# Designing a minibinder for a Panagrolaimus NR LBD protein

The target is a protein from an unclassified Panagrolaimus nematode that contains a nuclear receptor ligand-binding domain (NR LBD).

Target sequence: MDHTDMEEALAVLAGFPFFAELSEIDKMALFNRFWMPFSLLERIYDTLNTLDSASTMDGDFIVLQNGSVFDLNGLLKASNPTILEKTAFEAWHMLVPLMKKIEPHCLEVMYIFCCILWNTSYLDSPISKDGEEVIRRGRLIIHKEMREFYDYDEIQWERIYALRHVLIQTEKCVEEYKKAN

Starting design, a 73-residue minibinder: MDFDDFKEEVKEFLAEIKESDDDDDDEEDLVKRLHKIGKKLAKLADEDLSDDDFEELEELLFDAIEIVIEKLE

Modelled complex:
């Protein structure tokens, strides 16, 4: 799981031209923070795209990277789950309704991923001054691209509010998961 | 509405929500006020603001969004 999730996250980051401009130390600092919230949210997004809305009404199913379907509520009801399993289920149940309500376009999901990547608030080590400038440019570009995506329509801010709600809750869920470890 | 007036409107909203008691806040009202502010920001984008000025306004709005979401939990 972790190795495959990290490899998928690295493949996504390889496609970001601003990420390639960072020093190896700055890249590692951002990646170490990025991969868990990315992996959680990517699993939710992939599940919602793979299963119909009736199958996900209860928020109970995950599509794994191998394409199989896992029943979260069945596991919780039928077993005595560990604290870590309960924390992961709570994260999933918090985020699935938010994502279902948005029905995000793939570009809107990429916005959330970019915001997670460029958030330096919880890093174990500081980003260099050159790295901070790269990150600033990355933030400017993604926000400009989102304005263009919505064609400057006023609906954009209802969408942005909802996307940032997912962003904030995803990061909180990962931090709670890490604390339970 | 010009840039300076809008900037002050957002700062006043931020100050208000930072000081208000979570128990006294009307969730629906705060979200509606945020969306109105965001719509005004979208209109300012048509007025050819510099990228730095627009980023400054967006960052204030994102700060407000975070506070409102934390109040609603």
């Amino acid at each position: 799981m972790d190795h495959t999730d990290m490899e998928e996250a690295l493949a996504v980051l390889a496609g970001f031209p601003f990420f390639a401009e960072l020093s190896e130390i700055d890249k590692m600092a951002l990646f170490n923070r990025f991969w868990m919230p990315f992996s959680l949210l990517e699993r939710i997004y992939d599940t919602l795209n793979t299963l119909d809305s009736a199958s996900t009404m209860d928020g109970d199913f995950i599509v794994l990277q191998n394409g199989s379907v896992f029943d979260l509520n069945g596991l919780l009801k039928a077993s005595n789950p560990t604290i870590l399993e309960k924390t992961a289920f709570e994260a999933w149940h918090m985020l699935v309704p938010l994502m279902k309500k948005i029905e995000p376009h793939c570009l809107e999901v990429m916005y959330i991923f970019c915001c997670i990547l460029w958030n330096t608030s919880y890093l174990d080590s500081p980003i260099s001054k050159d790295g901070e400038e790269v990150i600033r440019r990355g933030r400017l570009i993604i926000h400009k691209e989102m304005r263009e995506f919505y064609d400057y329509d006023e609906i954009q801010w209802e969408r942005i509010y909802a996307l940032r709600h997912v962003l904030i809750q995803t990061e909180k869920c990962v931090e709670e998961y890490k604390k339970a470890n | 509405m010009d840039f300076d007036d809008f900037k002050e409107e957002v700062k006043e909203f931020l100050a208000e929500i930072k000081e208000s008691d979570d128990d006294d806040d009307d969730e629906e009202d705060l979200v509606k006020r945020l969306h109105k502010i965001g719509k005004k920001l979208a209109k300012l984008a048509d007025e050819d603001l510099s990228d730095d000025d627009f980023e400054e306004l967006e960052e204030l709005l994102f700060d407000a969004i975070e506070i409102v979401i934390e109040k609603l939990e």

The target's site is mostly helical, with a loop carrying Y152, D153 and E154. It mixes hydrophobic residues (L140, W157, Y161, I168) with polar and charged ones (H143, R147, E158, R164, K172). The binder meets it with helices 2 and 3. All structures and binding effects here are model predictions, and experiments might show otherwise.

Each step edits the binder and compares the result with the best design so far.

## Step 1: E58→F + F62→W

The predicted verdict on E58→F + F62→W is a large loss. On helix 3, E58 touches the target's H143 and pairs with R147, while F62 lies against H143, W157 and R164. The variant cannot be placed reliably. Two enlarged side chains may crowd this patch.

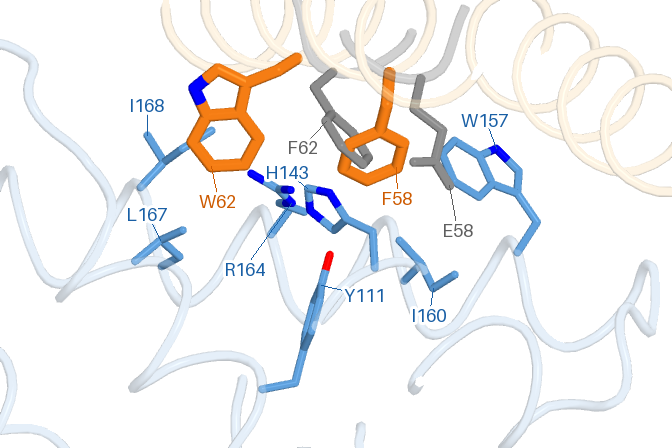
E58→F + F62→W near the target's H143, W157 and R164, with old side chains gray, new ones orange and target residues blue. Only one of the repeated predictions is pictured each time, with dashes for its possible hydrogen bonds; the discussion ignores those that don't recur across predictions.

## Step 2: K39→N + I69→Y

With K39→N + I69→Y, predicted binding would be severely compromised. Originally, K39 on helix 2 touches the target's E154, and I69 on helix 3 meets Y161 and H165. No dependable binding arrangement emerges, so either the lost charge or the bulky ring could be responsible.

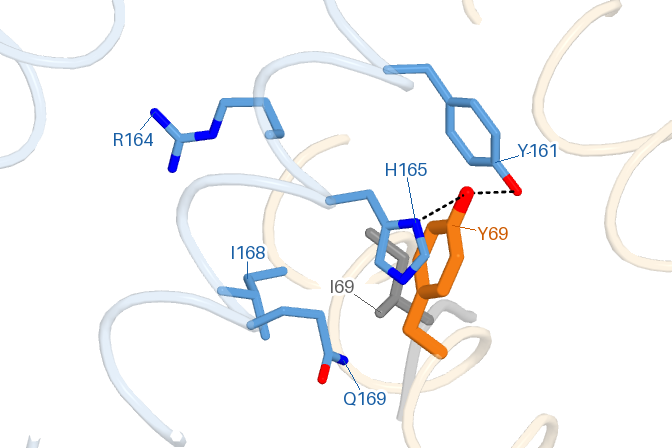
I69→Y near the target's Y161, H165 and I168.

## Step 3: D52→N

D52→N, on helix 3, has a neutral influence on predicted binding. The amide gives up a salt bridge to the target's R136 and finds no lasting replacement, suggesting that this pair is dispensable. The starting design stays.

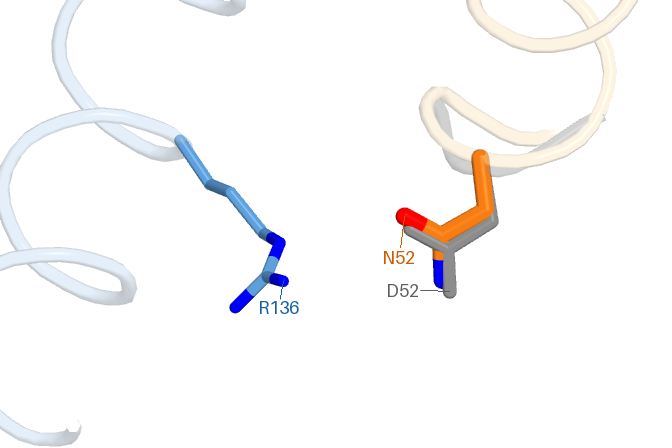
D52→N near the target's R136.

## Step 4: A45→F + L61→S

For A45→F + L61→S, the computed verdict is a loss. A45 on helix 2 rests against the target's Y152, and L61 on helix 3 against W157. The variant's placement is uncertain. Phenylalanine may be too large, or serine too small and polar.

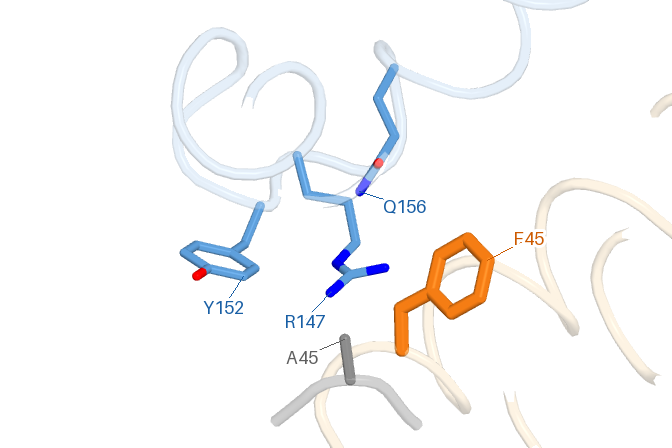
A45→F near the target's R147, Y152 and Q156.

## Step 5: L41→A

If L41→A were made, binding would be expected to weaken. Alanine on helix 2 no longer reaches the target's W157. The binder's F62 also leaves that ring, and E58 loses its salt bridge to R147. Leucine's bulk seems to support the surrounding interface.

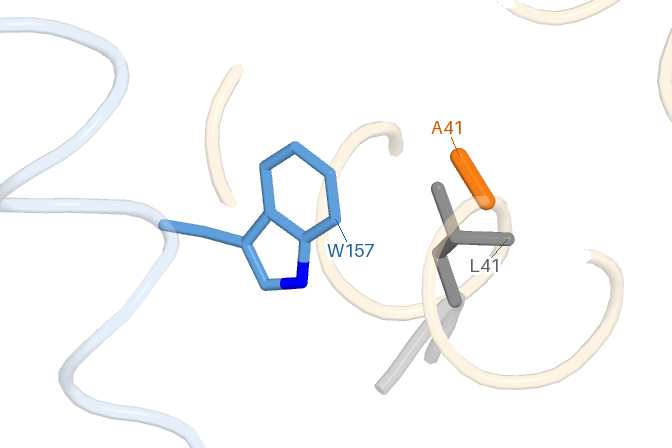
L41→A near the target's W157.

## Step 6: E55→Q + E66→G

E55→Q + E66→G, both on helix 3, has little influence on predicted binding. Q55 keeps its contact with the target's L140 and adds hydrogen bonds to the backbone and side chain of R136. G66 only grazes I168, which glutamate rested against. The effects may cancel, or both may be small.

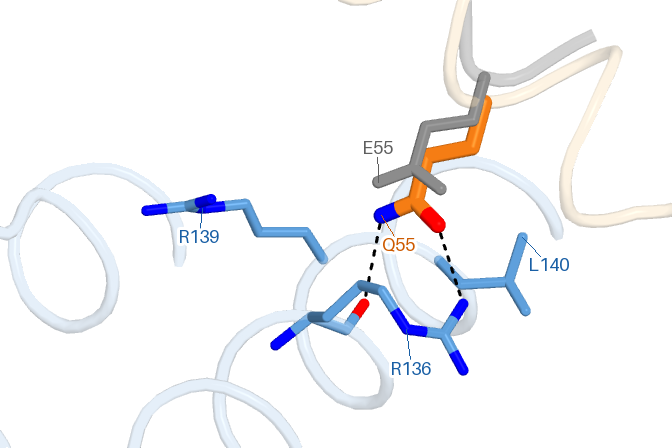
E55→Q near the target's R136, R139 and L140.

## Step 7: E58→K

E58→K receives a computed verdict of a large loss. A positive charge replaces the partner of the target's R147, and the binder no longer settles in a reliable position. Repulsion is a plausible cause.

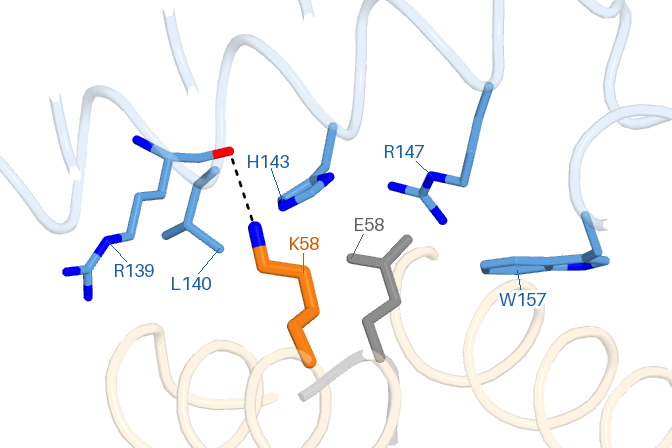
E58→K near the target's H143, R147 and W157.

## Step 8: F62→V

With F62→V, predicted binding would be greatly improved. Valine keeps touching the target's W157 and R164 but lets go of H143. The binder's E66 gains a salt bridge to R164, although G38 loses its backbone hydrogen bond to W157. A compact side chain probably lets helix 3 sit more comfortably. This becomes the best design so far.

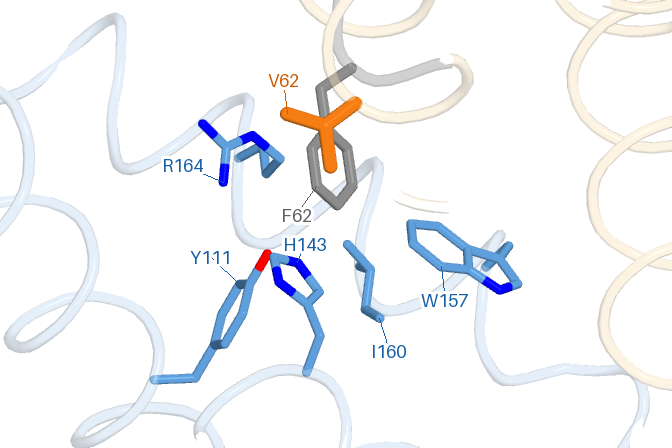
F62→V near the target's H143, W157 and R164.

## Step 9: H35→L + E66→D

H35→L + E66→D is predicted to favor binding. L35 on helix 2 still touches the target's E158, and the shorter D66 retains both the R164 salt bridge and the I168 contact. Elsewhere, the binder's A42 reaches E154 and V62 reaches H143. The fit may be snugger, but neither edit can be credited alone. Both are carried forward.

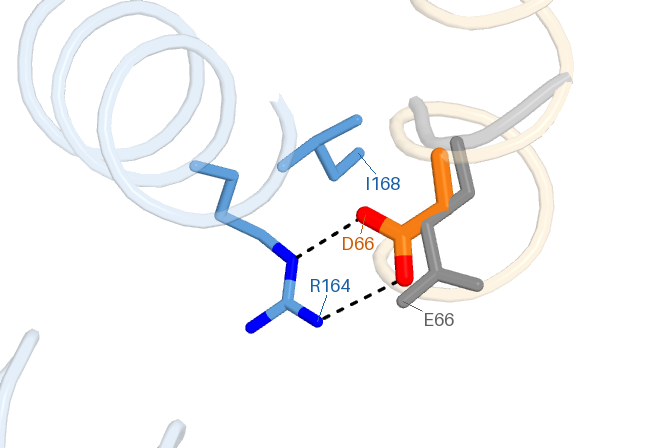
E66→D near the target's R164 and I168.

## Step 10: K39→Q + E55→L

The predicted verdict on K39→Q + E55→L is neutral. Q39 touches the target's E154 as lysine did, while L55 extends from L140 to R139 and H143. The binder's D51 gains a salt bridge to K144, and V62 loses H143. The wider contact brings no net benefit, and neither edit is kept.

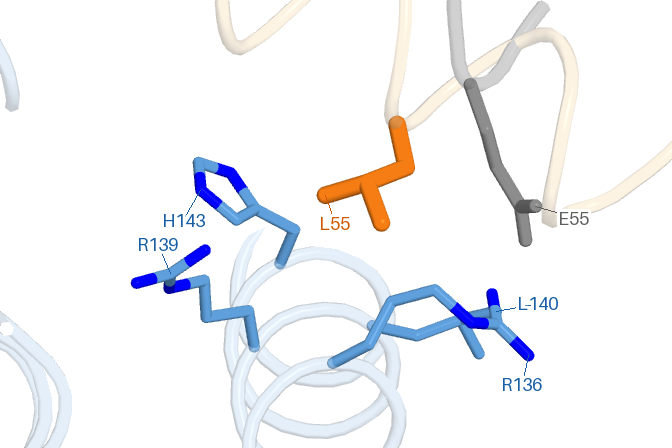
E55→L near the target's R139, L140 and H143.

## Step 11: E58→T + V62→W

If E58→T + V62→W were made, computed binding would be badly compromised. T58 keeps the target's H143 but loses W157 and the R147 salt bridge. W62 trades W157 for Y111 and C115. Valine is tolerated there only as a comparison of size can suggest: the much larger ring may disturb the fit, though threonine could share the blame.

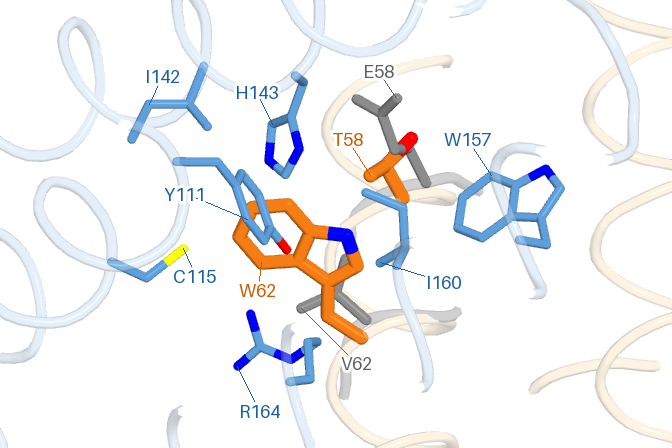
E58→T + V62→W near the target's Y111, C115, H143 and W157.

## Step 12: E58→Q

E58→Q is predicted to disfavor binding. Glutamine still touches the target's H143 and W157, but a hydrogen bond replaces the salt bridge to R147. Farther away, the binder's A45 leaves Y152, and E70 loses its pairing with K172. The cost may be spread across these changes.

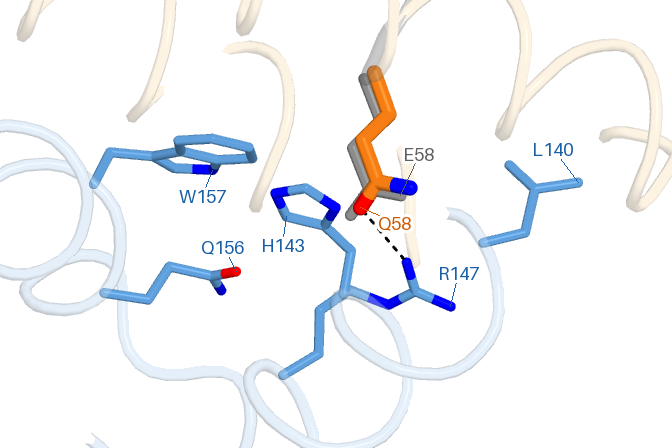
E58→Q near the target's H143, R147 and W157.

## Step 13: L41→F + E73→Y

For L41→F + E73→Y, the computed verdict is neutral. F41 preserves contact with the target's W157, consistent with a need for hydrophobic bulk here. At the binder's tail, residue 73 exchanges K172 for H165. Neither edit is retained.

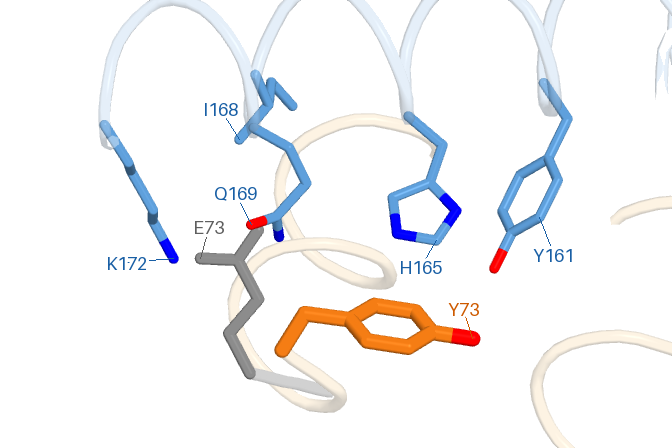
E73→Y near the target's H165, Q169 and K172.

## Step 14: E58→V

With E58→V, predicted binding would be essentially untouched. Valine keeps the target's H143 and W157 without bonding to R147, so that salt bridge is not essential. New contacts from the binder's F54 to L140 and H143, and from D51 to K144, may compensate. The contacts do not clearly explain why valine fares better than glutamine. E58 stays.

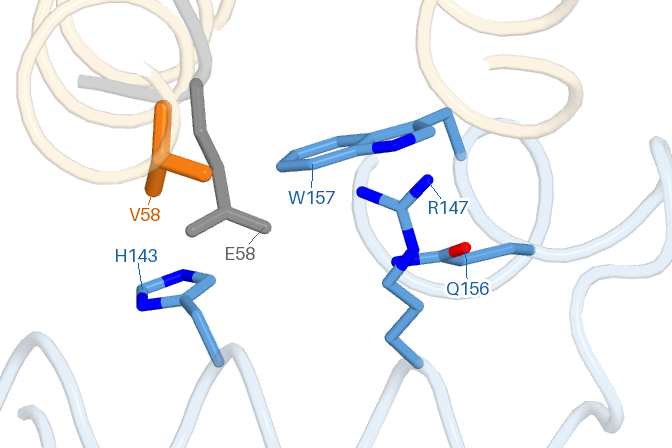
E58→V near the target's H143, R147 and W157.

## Step 15: L35→P + E55→D

L35→P + E55→D is predicted to disfavor binding strongly. P35 loses the target's E158, while D55 keeps L140 and gains a salt bridge to R147. Proline lacks the backbone NH that a helix needs, so distortion of helix 2 is a likely, though unisolated, cause.

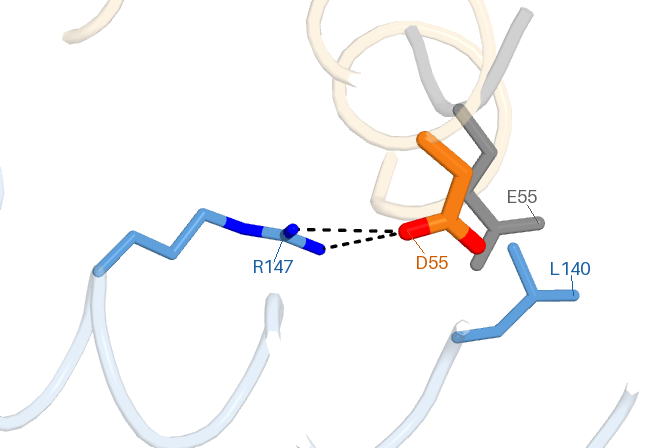
E55→D near the target's L140 and R147.

## Step 16: L35→F + L61→V

L35→F + L61→V earns a neutral predicted verdict. F35 adds the target's Y161 to the existing E158 contact, and V61 still reaches W157. Both positions appear to accept other hydrophobic shapes. The best design so far is unchanged.

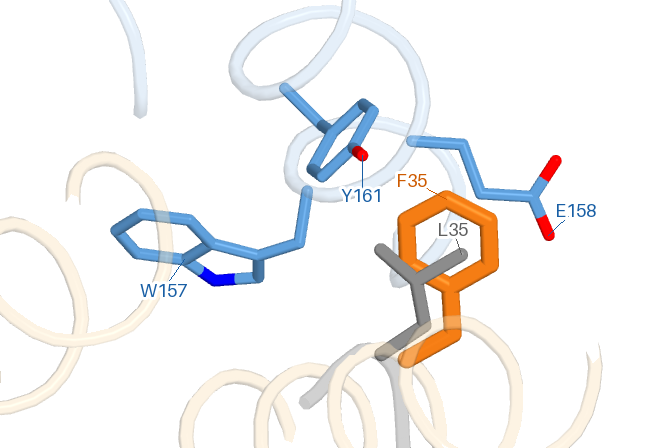
L35→F near the target's W157, E158 and Y161.

## Step 17: D26→K + E73→L

If D26→K + E73→L were made, binding would be expected to stay much the same. Loop residue 26 has no persistent target contact with either charge. L73 keeps the target's K172 and adds Q169. Both positions seem permissive, and the edits are dropped.

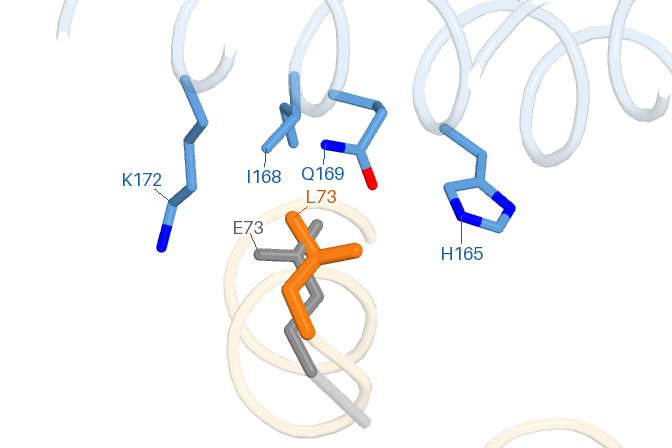
E73→L near the target's Q169 and K172.

## Step 18: A42→N + L61→V

A42→N + L61→V favors predicted binding. On helix 2, A42 merely touched the target's E154. N42 instead lies against Y152 and hydrogen-bonds to its backbone, to Q156 and to W157, using an amide that can both donate and accept. V61 stays on W157, which also gains contact with the binder's L35 and regains the G38 hydrogen bond. Since V61 was part of a neutral pair in step 16, N42 is the likelier contributor, though it is never tested alone. Both edits are kept.

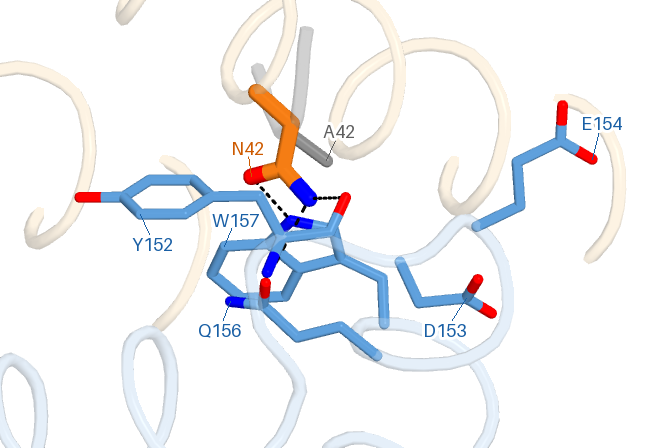
A42→N near the target's Y152, Q156 and W157.

## The resulting design

The best design overall carries H35→L + A42→N + L61→V + F62→V + E66→D. It is predicted to bind far better than the starting design, and its interface is modelled with confidence.

Final sequence: MDFDDFKEEVKEFLAEIKESDDDDDDEEDLVKRLLKIGKKLNKLADEDLSDDDFEELEELVVDAIDIVIEKLE

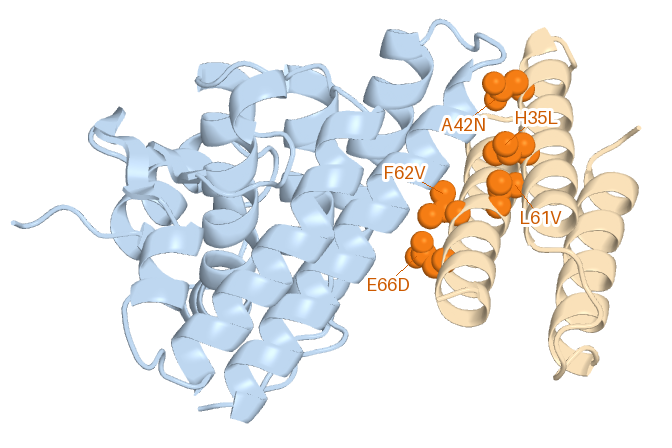
The final complex, with the target pale blue, the binder pale orange and side chains that differ from the start as orange spheres.

## What this target wants from a binder

The predictions favor an interface built around the target's W157, enclosed by binder residues 35, 41, 58, 61, 62 and 65. They favor hydrophobic side chains at 35 and 61, leucine or phenylalanine at 41, and above all compact valine at 62. The binder's V31, L34, I65, V68 and I69 cover the neighboring Y161, although their individual importance is untested.

Around this core, the favored polar groups are asparagine at 42, bonding to the target's Y152, Q156 and W157, and aspartate at 66, paired with R164. Position 58 suits glutamate, paired with R147, or equally valine. Binder positions 26, 52 and 73 appear forgiving, and extra contacts from 55 bring no evident gain.

The predictions argue against alanine at 41, lysine or glutamine at 58, and large aromatic rings at 62. With less certainty, because they appear only in paired edits, they also discourage proline at 35, asparagine at 39, phenylalanine at 45, phenylalanine or threonine at 58, serine at 61 and tyrosine at 69.